Scientist: The target is a DUF4160 domain-containing protein from Cyanophyceae: MPLVLKDQKRNLYVYIYPNDHEPSHVHVFVGRKKSWDQGNIKISLGDNENAPEIIIVDPNIETKLIKEALLLIANNQDLLLEKWRSIHDKKEMDDGGSDG

The starting antibody Fv, numbered sequentially along each chain, is: VH: EVQLQQSGPELVQPGASVKISCKTSGYKLELYRTHWVKQSHGKSLEWIGGILPIIGDISYKQSFKDKATLTVDKSSSTAYMELNSLTSEDSAVYYCATMGFKYWGQGTLVTVSA VL: DILLTQSPAILSVSPGERVSFSCRASQSVRNYLHWFQQRINGSPRLLIEYASSLASGIPSRFSGSGSGTDFTLTINSVESEDIADYYCQQSRRKVLTFGSGTKLEIK

Predicted structure:
């Protein structure tokens, strides 16, 4: 599971799962991911017409960190979309446009 | 439990304004986009616009840009839509919805008298 | 804006029958196509998101398929509580649009 972006100052770590499907999205963890049970925030990446949005947030994550996670993704939208495409569009191209 | 409770029906005169409220509970309003949708009697649904407060993003369908104004009040957990310069074509049921349309308000009937 | 055309306008079937609803987009929406049910006097209810993902709490008799421009909602064994209007909706573009709807009648 690739780590695609980090903000060490805020202890935020951004992952793209290779087997996830659309919408294009990321998982933001507080601290490096050590287990599947670790609290995280699932954020859609949006596109050139749509801002990132929270899909779901695990309980007990502070609102301030949730806002900072969303802003981190928004400030890096183009980079993260490129990384998403690199991970998933190769699979779509190989499968003739099936699931990403 | 996520709930969206809209204000009651409105009967208004042409040229007036109306402000519909969408009071939310069970989630933090500022984290999720609130959408507004129009449904004229016997017709399909029409997206008006959406507001995502945490980053200050407000978007409108072009035909509603001068008709509707979307706001939120975080302290009361309430989203609002104001419709101005009402005509009979604005008579409809109006919905708020959130979390990718997983949760909807009950609708607010607006009737613009002739 | 992306136009969503639903056909037919009315479907009339007997309980237990399989029924399919068609939605065609004027341009590709990839899998950003969602299905809603609206019962008389009710708010819309999300059934299927992203073409084929069953929403939480929705019975397994509902399913969705398609991608690009042609999409299908299927009820594999219609029940009386399924009497409703059904709408498709796209979120591929910033301006969201809904289809014209299909009314399901049960005989």
């Amino acid at each position: 599971m690739p780590l695609v972006l980090k903000d060490q100052k805020r202890n935020l770590y951004v992952y793209i799962y290779p087997n996830d499907h659309e919408p294009s999205h990321v998982h933001v963890f507080v601290g490096r991911k050590k287990s599947w049970d670790q609290g995280n925030i699932k954020i859609s990446l949006g596109d050139n017409e749509n801002a990132p949005e929270i899909i779901i947030v695990d309980p007990n994550i502070e609102t301030k960190l949730i806002k900072e996670a969303l802003l981190l993704i928004a400030n890096n939208q183009d980079l993260l979309l490129e990384k998403w495409r690199s991970i998933h569009d190769k699979k779509e191209m190989d499968d003739g446009g099936s699931d990403g | 439990e996520v709930q969206l409770q809209q204000s009651g029906p409105e009967l208004v005169q042409p040229g007036a304004s109306v402000k519909i409220s969408c009071k939310t509970s069970g989630y933090k309003l500022e984290l999720y986009r609130t959408h507004w949708v129009k449904q004229s009697h016997g017709k399909s649904l029409e997206w008006i616009g959406g507001i995502l407060p945490i980053i200050g993003d407000i978007s409108y369908k072009q035909s509603f840009k001068d008709k509707a104004t979307l706001t939120v009040d975080k302290s009361s957990s309430t989203a609002y839509m104001e419709l101005n310069s009402l005509t009979s074509e604005d008579s409809a049921v109006y919905y708020c919805a959130t979390m990718g349309f997983k949760y909807w308000g009950q609708g607010t009937l607006v009737t613009v008298s002739a | 804006d992306i136009l969503l055309t639903q056909s037919p306008a009315i479907l009339s079937v007997s309980p237990g029958e399989r029924v399919s609803f068609s939605c065609r987009a004027s341009q590709s929406v990839r899998n950003y196509l969602h299905w809603f049910q609206q019962r008389i006097n009710g708010s819309p209810r999300l059934l299927i998101e992203y073409a084929s993902s069953l929403a939480s709490g929705i019975p397994s008799r509902f399913s969705g398929s398609g991608s690009g421009t042609d999409f299908t909602l299927t009820i594999n064994s219609v029940e009386s509580e399924d009497i409703a209007d059904y709408y498709c909706q796209q979120s591929r573009r910033k301006v969201l649009t809904f289809g014209s709807g299909t009314k399901l009648e049960i005989k």

All structures and shifts in binding here are predictions, not measurements.

What happens with heavy-chain D57->I and light-chain Y50->K?

Colleague: D57 has no lasting target contact, while Y50 rests against target P23. The design ranks far lower and has no reliable pose. Aromatic rings stack well on proline, so losing that ring may be the cost, though either change could be responsible.

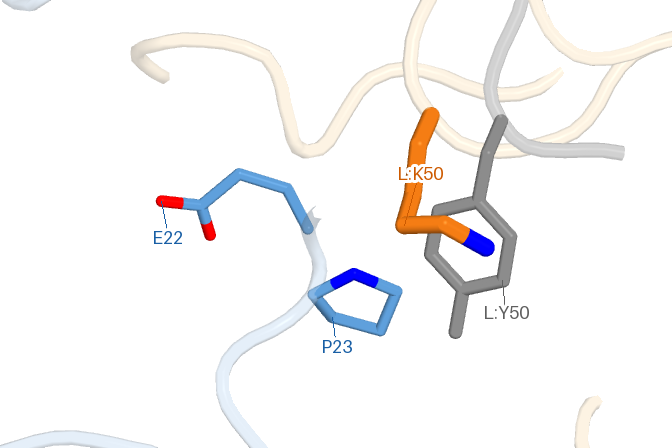
Light-chain Y50->K near target E22 and P23, with the old side chain gray, the new one orange and target residues blue. Each close-up shows one of several predicted models, with close polar atoms joined by dashes; a bond that most other predictions lack is treated as absent in the text.

Scientist: And light-chain R30->Y with K94->V?

Colleague: R30 forms a salt bridge with target loop residue E22, and K94 only grazes target E49 and N50. This ranks lower, with an uncertain pose. Both changes remove positive charge near acidic loops, which probably hurts.

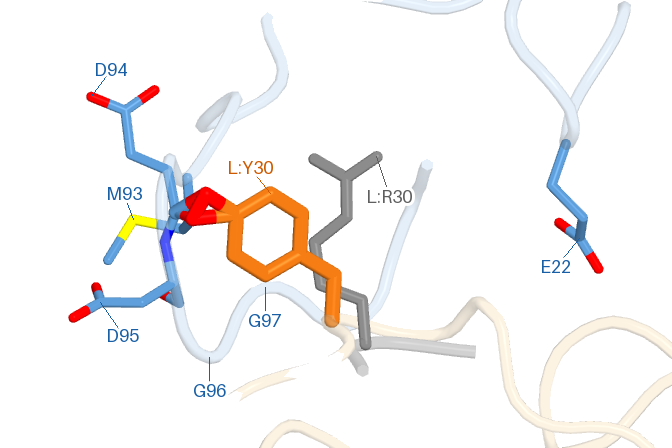
Light-chain R30->Y with target E22 and M93 through G97.

Scientist: How about heavy-chain I55->D with light-chain Y32->K?

Colleague: I55 leans on L70 in the target helix; Y32 hydrogen-bonds to target E22 and lies against it and P23. The pair ranks lower and yields no dependable pose. Charged side chains are likely poor substitutes against leucine and proline.

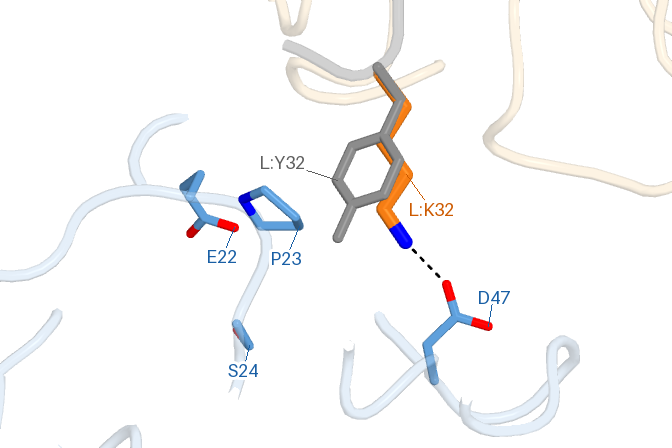
Light-chain Y32->K near target E22, P23, S24 and D47.

Scientist: What of heavy-chain L31->M with light-chain K94->N?

Colleague: L31 sits against I66 in the target helix, and K94 is at the fringe. It ranks far lower. Methionine is hydrophobic too, and without a trustworthy pose, the contacts can't explain so large a drop.

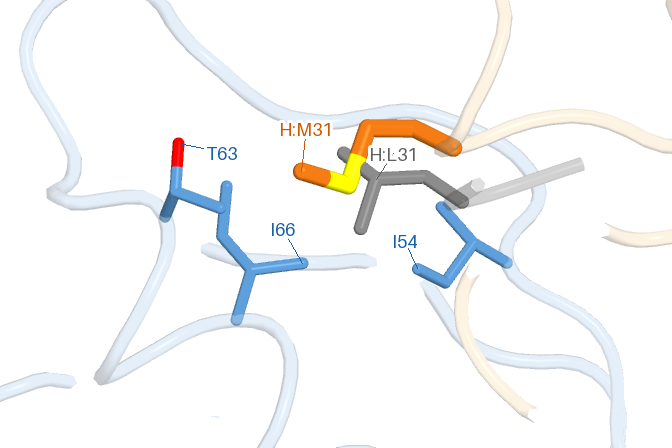
Heavy-chain L31->M near target I54, T63 and I66.

Scientist: Suppose we take heavy-chain L52->Y and light-chain N31->S?

Colleague: L52, in CDR-H2, just brushes target P52 and E53, while N31 contacts target E22. This design ranks far higher and becomes the template. Y52 reaches target E53 and L70 and hydrogen-bonds to the backbone of target I54. S31 hardly meets E22. Elsewhere, heavy-chain Y32 gains target I56, and heavy-chain I55 leaves L70. Tyrosine's reach and hydroxyl plausibly help by spanning strand and helix, though serine may contribute.

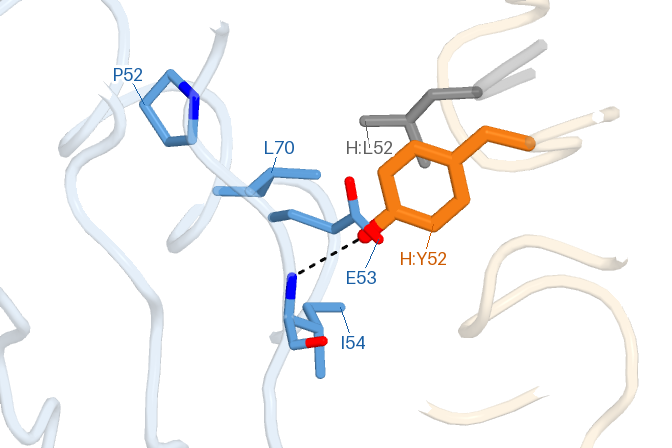
Heavy-chain L52->Y with target P52, E53, I54 and L70.

Scientist: On that template, what do heavy-chain Y32->W and light-chain R93->I do?

Colleague: Y32 covers target I54 and I56 and hydrogen-bonds to the backbone of target V57; R93 makes a salt bridge with target E49. The ranking is about level, so the template stays. W32 lies on target I54 and I55, and I93 skims E49 and N50. New light-chain hydrogen bonds, from S31 to target E22 and the K94 backbone to N50, may offset the lost polar contacts.

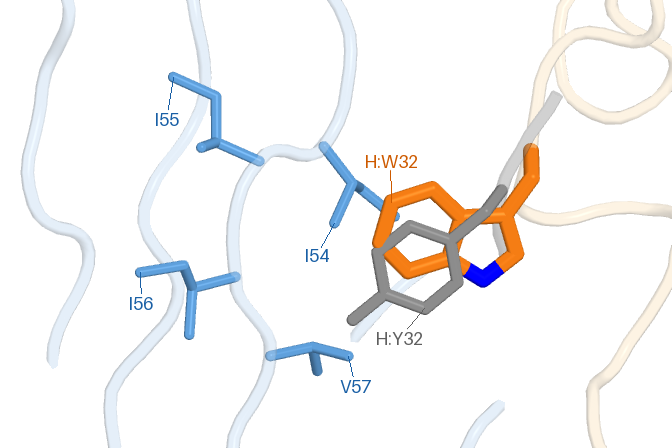
Heavy-chain Y32->W beside target I54 through V57.

Scientist: What about heavy-chain I54->R with light-chain R92->N?

Colleague: Heavy-chain I54 rests on target K67. R92 forms salt bridges with target D47 and E49, plus a backbone hydrogen bond to N50. Together they rank far lower, and the pose is unresolved. Arginine may repel K67, while asparagine cannot keep the salt bridges.

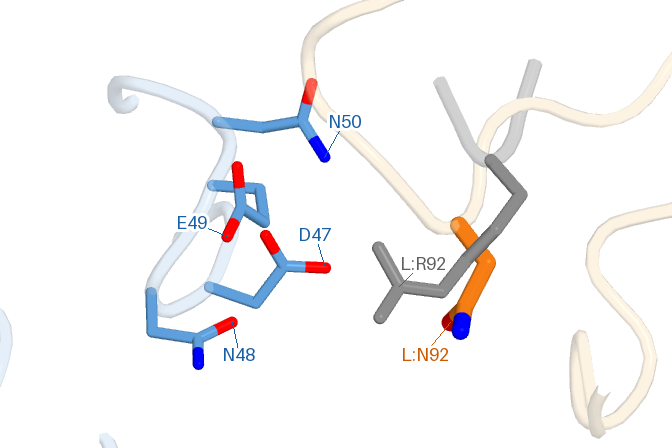
Light-chain R92->N beside target D47 through N50.

Scientist: And heavy-chain I54->L with light-chain R30->K?

Colleague: I54 meets target K67, and in this template R30 pairs with target D47. The design ranks about the same. L54 keeps K67 and adds target I54, while K30 has no persistent partner. Preserving hydrophobicity and charge seems sufficient here, even without that salt bridge.

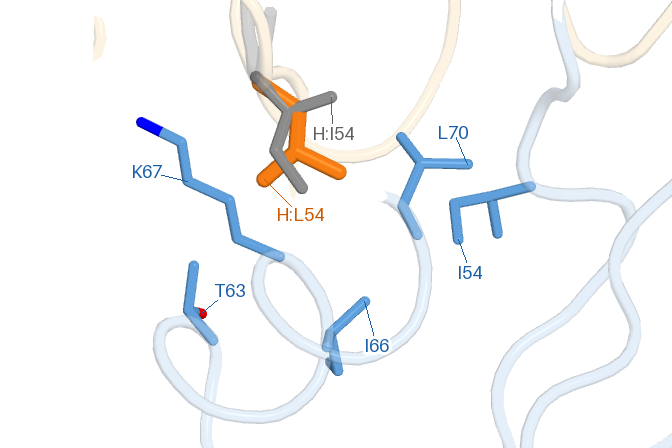
Heavy-chain I54->L among target I54, T63, I66, K67 and L70.

Scientist: How does heavy-chain Y32->V fare with light-chain S31->H?

Colleague: Y32 lies along the target strand from I54 to V57, and S31 scarcely reaches target E22. It ranks far lower, with no convincing pose. Valine is probably too short to cover the strand, though histidine could also interfere.

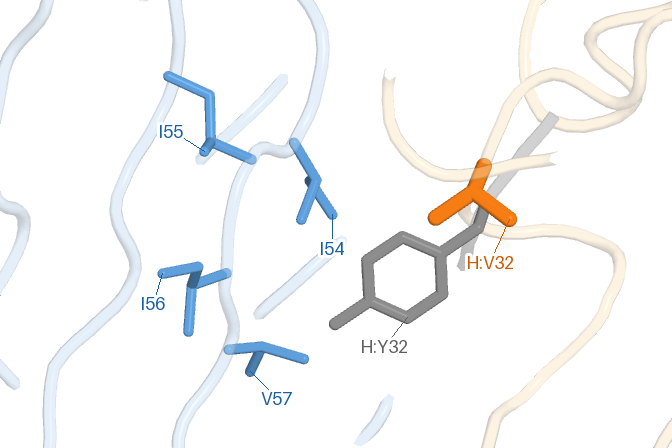
Heavy-chain Y32->V beside target I54 through V57.

Scientist: What if both changes are heavy-chain, Y32->F and Y52->N?

Colleague: Those tyrosines hydrogen-bond to the target backbone at V57 and I54, respectively, and Y52 also touches target E53 and L70. The result ranks lower. F32 retains only target I54, and N52 just grazes L70. The pose shifts, adding helix contacts that apparently don't make up for the lost hold on the strand.

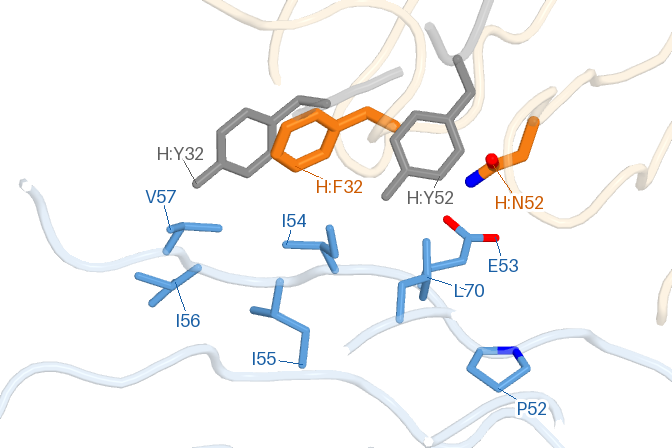
Heavy-chain Y32->F and Y52->N with target P52 through V57 and L70.

Scientist: And heavy-chain I54->V with light-chain Y32->F?

Colleague: I54 sits on target K67, while light-chain Y32 now only skims target E22, P23 and S24. This one ranks higher and is the new template. V54 touches both K67 and L70, and F32 settles onto P23. Heavy-chain L31 gains target T63 and K67, and Y52 gains target A51, although the hydrogen bonds to the target I54 and V57 backbones go. A closer nonpolar fit may explain it, but neither change is isolated.

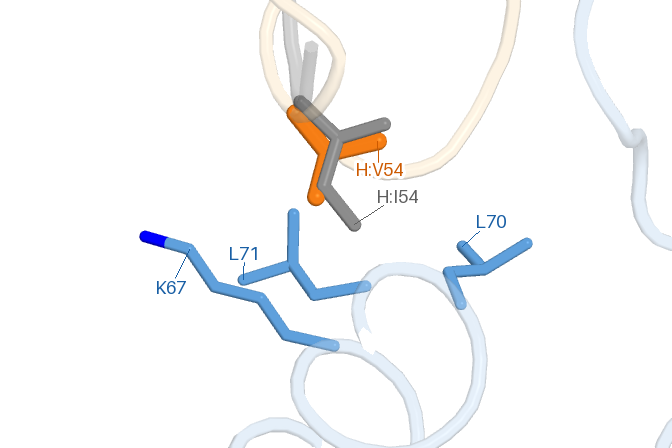
Heavy-chain I54->V near target K67, L70 and L71, with the old binder laid onto the new pose.

Scientist: From there, what about heavy-chain L31->F and light-chain R30->L?

Colleague: L31 contacts target T63, I66 and K67, and R30 pairs with target E22. The design ranks lower. F31 keeps those contacts and adds target I54, but L30 holds nothing steadily. Heavy-chain Y52 trades its hold on target A51 and P52 for the I54 backbone. The lost charge or the bulkier ring may outweigh the gains.

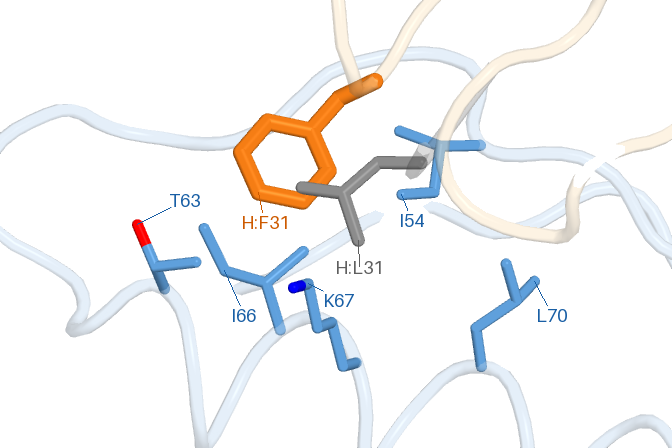
Heavy-chain L31->F among target I54, T63, I66, K67 and L70.

Scientist: What comes of heavy-chain K28->H and V54->D?

Colleague: K28 makes only glancing contact with target T63; V54 lies against target K67 and L70. It ranks far lower, even though H28 hydrogen-bonds to T63 and D54 forms a salt bridge with K67. D54 loses L70, and stripping water from a carboxylate beside that hydrophobic surface may cost more than the bridge returns.

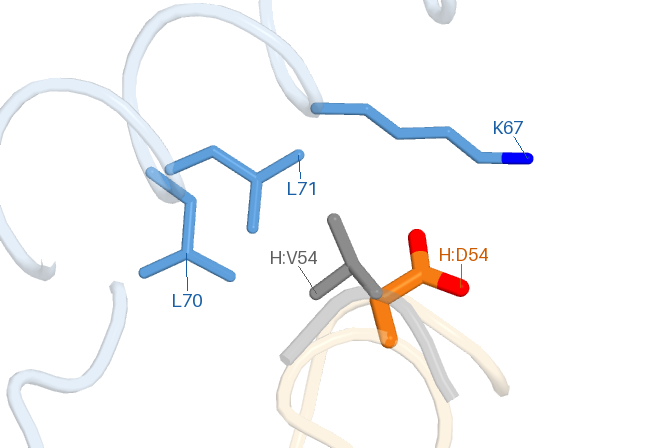
Heavy-chain V54->D near target K67, L70 and L71.

Scientist: And light-chain R30->Y, this time with K94->H?

Colleague: R30 pairs with target E22, and the K94 backbone hydrogen-bonds to target E49. That combination ranks lower. H94 keeps the backbone bond, but Y30 finds no stable partner. Heavy-chain E30 gains a salt bridge with target K67, yet the loss of positive charge near the acidic loops seems to matter more.

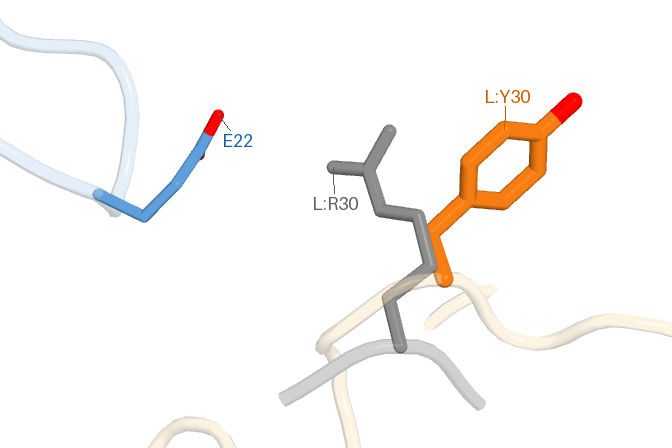
Light-chain R30->Y near target E22.

Scientist: How about heavy-chain Y32->V with light-chain S91->G?

Colleague: Y32 rests on target I54, and S91 lightly brushes target N50. It ranks far lower, and no pose is well supported. Both designs with valine here drop sharply while tryptophan holds level, suggesting that the strand needs a large ring. Glycine may also loosen CDR-L3.

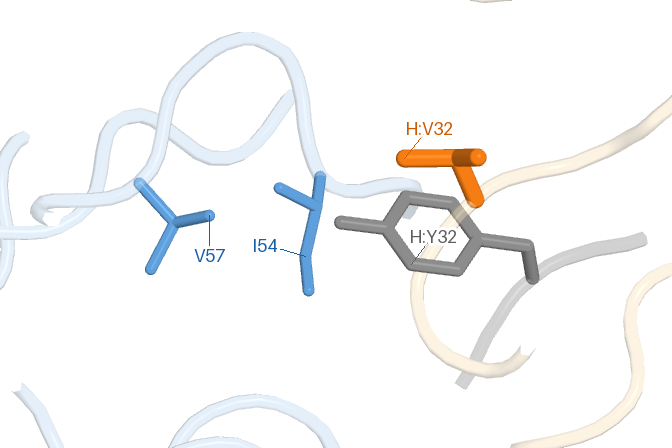
Heavy-chain Y32->V near target I54 and V57.

Scientist: What do heavy-chain K28->S and I55->F do?

Colleague: K28 grazes target T63, and I55 touches target A51. The design ranks higher and takes over as the template. S28 remains marginal, while F55 keeps A51 and reaches L70, L71 and A74 on the target helix. Heavy-chain E30 gains a salt bridge with target K67, though V54 loses that residue. The ring covering a hydrophobic patch is the likeliest reason, but removing a lysine near K67 could help too.

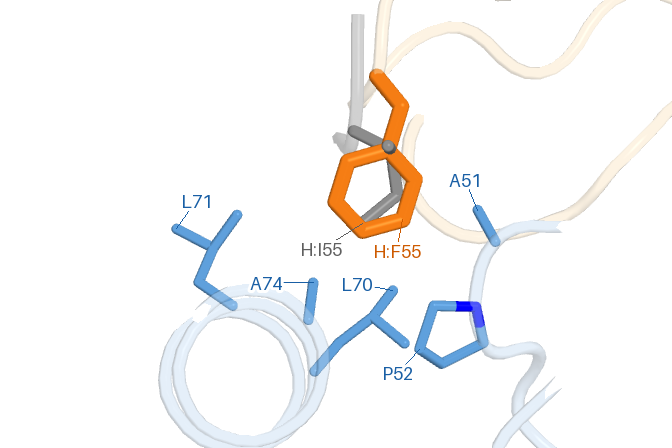
Heavy-chain I55->F with target A51, P52, L70, L71 and A74.

Scientist: On this template, what about heavy-chain L31->Y and K102->F?

Colleague: L31 lies against target I66 and K67, while K102, in CDR-H3, hardly reaches target I55. This ranks far lower. Y31 adds target T63 and L70, but F102 makes no lasting contact, and the bridge from heavy-chain E30 to K67 disappears. The ring may crowd the helix, though the contacts don't fully explain the drop.

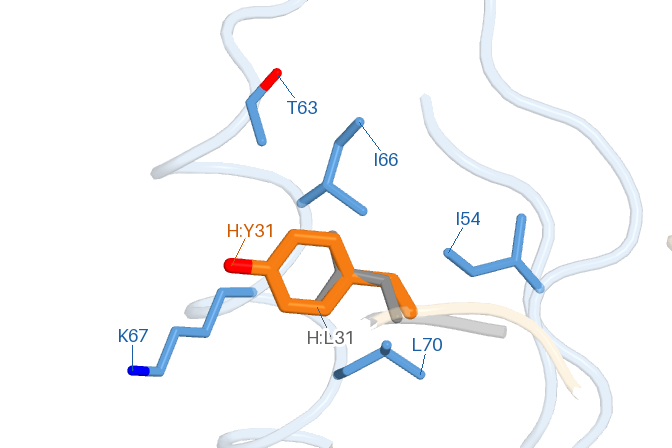
Heavy-chain L31->Y among target I54, T63, I66, K67 and L70.

Scientist: And heavy-chain L31->K with light-chain S31->G?

Colleague: L31 again meets target I66 and K67, and S31 skims target E22. The pair ranks far lower and leaves the pose in doubt. Lysine would put positive charge beside K67 and against nonpolar I66, probably a poor match for both.

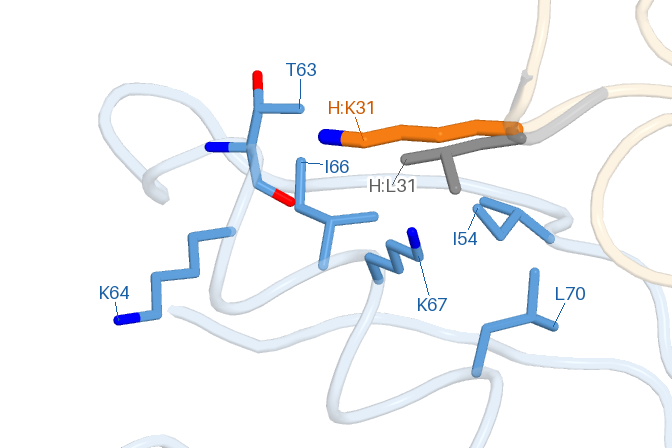
Heavy-chain L31->K near target I54, T63, K64, I66, K67 and L70, with the variant laid onto the earlier design's pose.

Scientist: Which design is best overall?

Colleague: The one carrying heavy-chain K28->S, L52->Y, I54->V and I55->F with light-chain N31->S and Y32->F. It ranks far higher than the start, and its interface is predicted with confidence.

Its sequence is: VH: EVQLQQSGPELVQPGASVKISCKTSGYSLELYRTHWVKQSHGKSLEWIGGIYPVFGDISYKQSFKDKATLTVDKSSSTAYMELNSLTSEDSAVYYCATMGFKYWGQGTLVTVSA VL: DILLTQSPAILSVSPGERVSFSCRASQSVRSFLHWFQQRINGSPRLLIEYASSLASGIPSRFSGSGSGTDFTLTINSVESEDIADYYCQQSRRKVLTFGSGTKLEIK

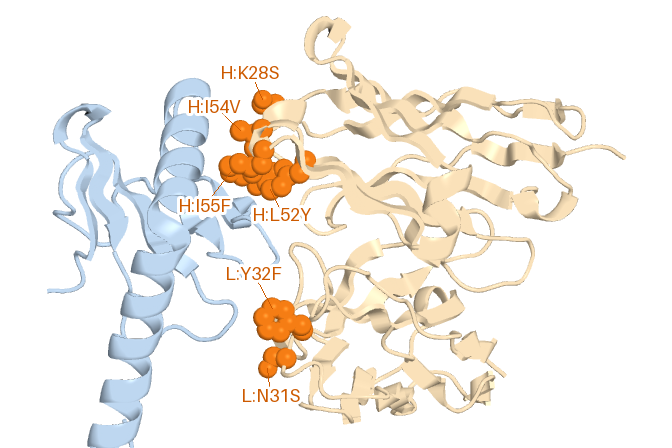
The final complex, with the target pale blue, the binder pale orange and side chains that differ from the start as orange spheres.

Scientist: So what does this target want from a binder?

Colleague: Changes came in pairs, so individual preferences are inferences. Against the target helix, the predictions favor heavy-chain L31 at I66 and K67, a modest aliphatic residue at heavy-chain 54, and F55 over L70, L71 and A74, with E30 pairing with K67. Along the target's A51 to I54 stretch, they favor heavy-chain Y52, a large aromatic at 32 and R33 opposite E53.

On the light chain, they favor the F32 and Y50 rings against target P23, and positive charge at 30 and probably 92, near the acidic loops.

They argue against charge at heavy-chain 54 or 55, shrinking heavy-chain 32 or 52, and putting lysine in place of the light-chain rings. Replacing heavy-chain L31 also looks unwise: every design that does so ranks lower, even when it adds contacts.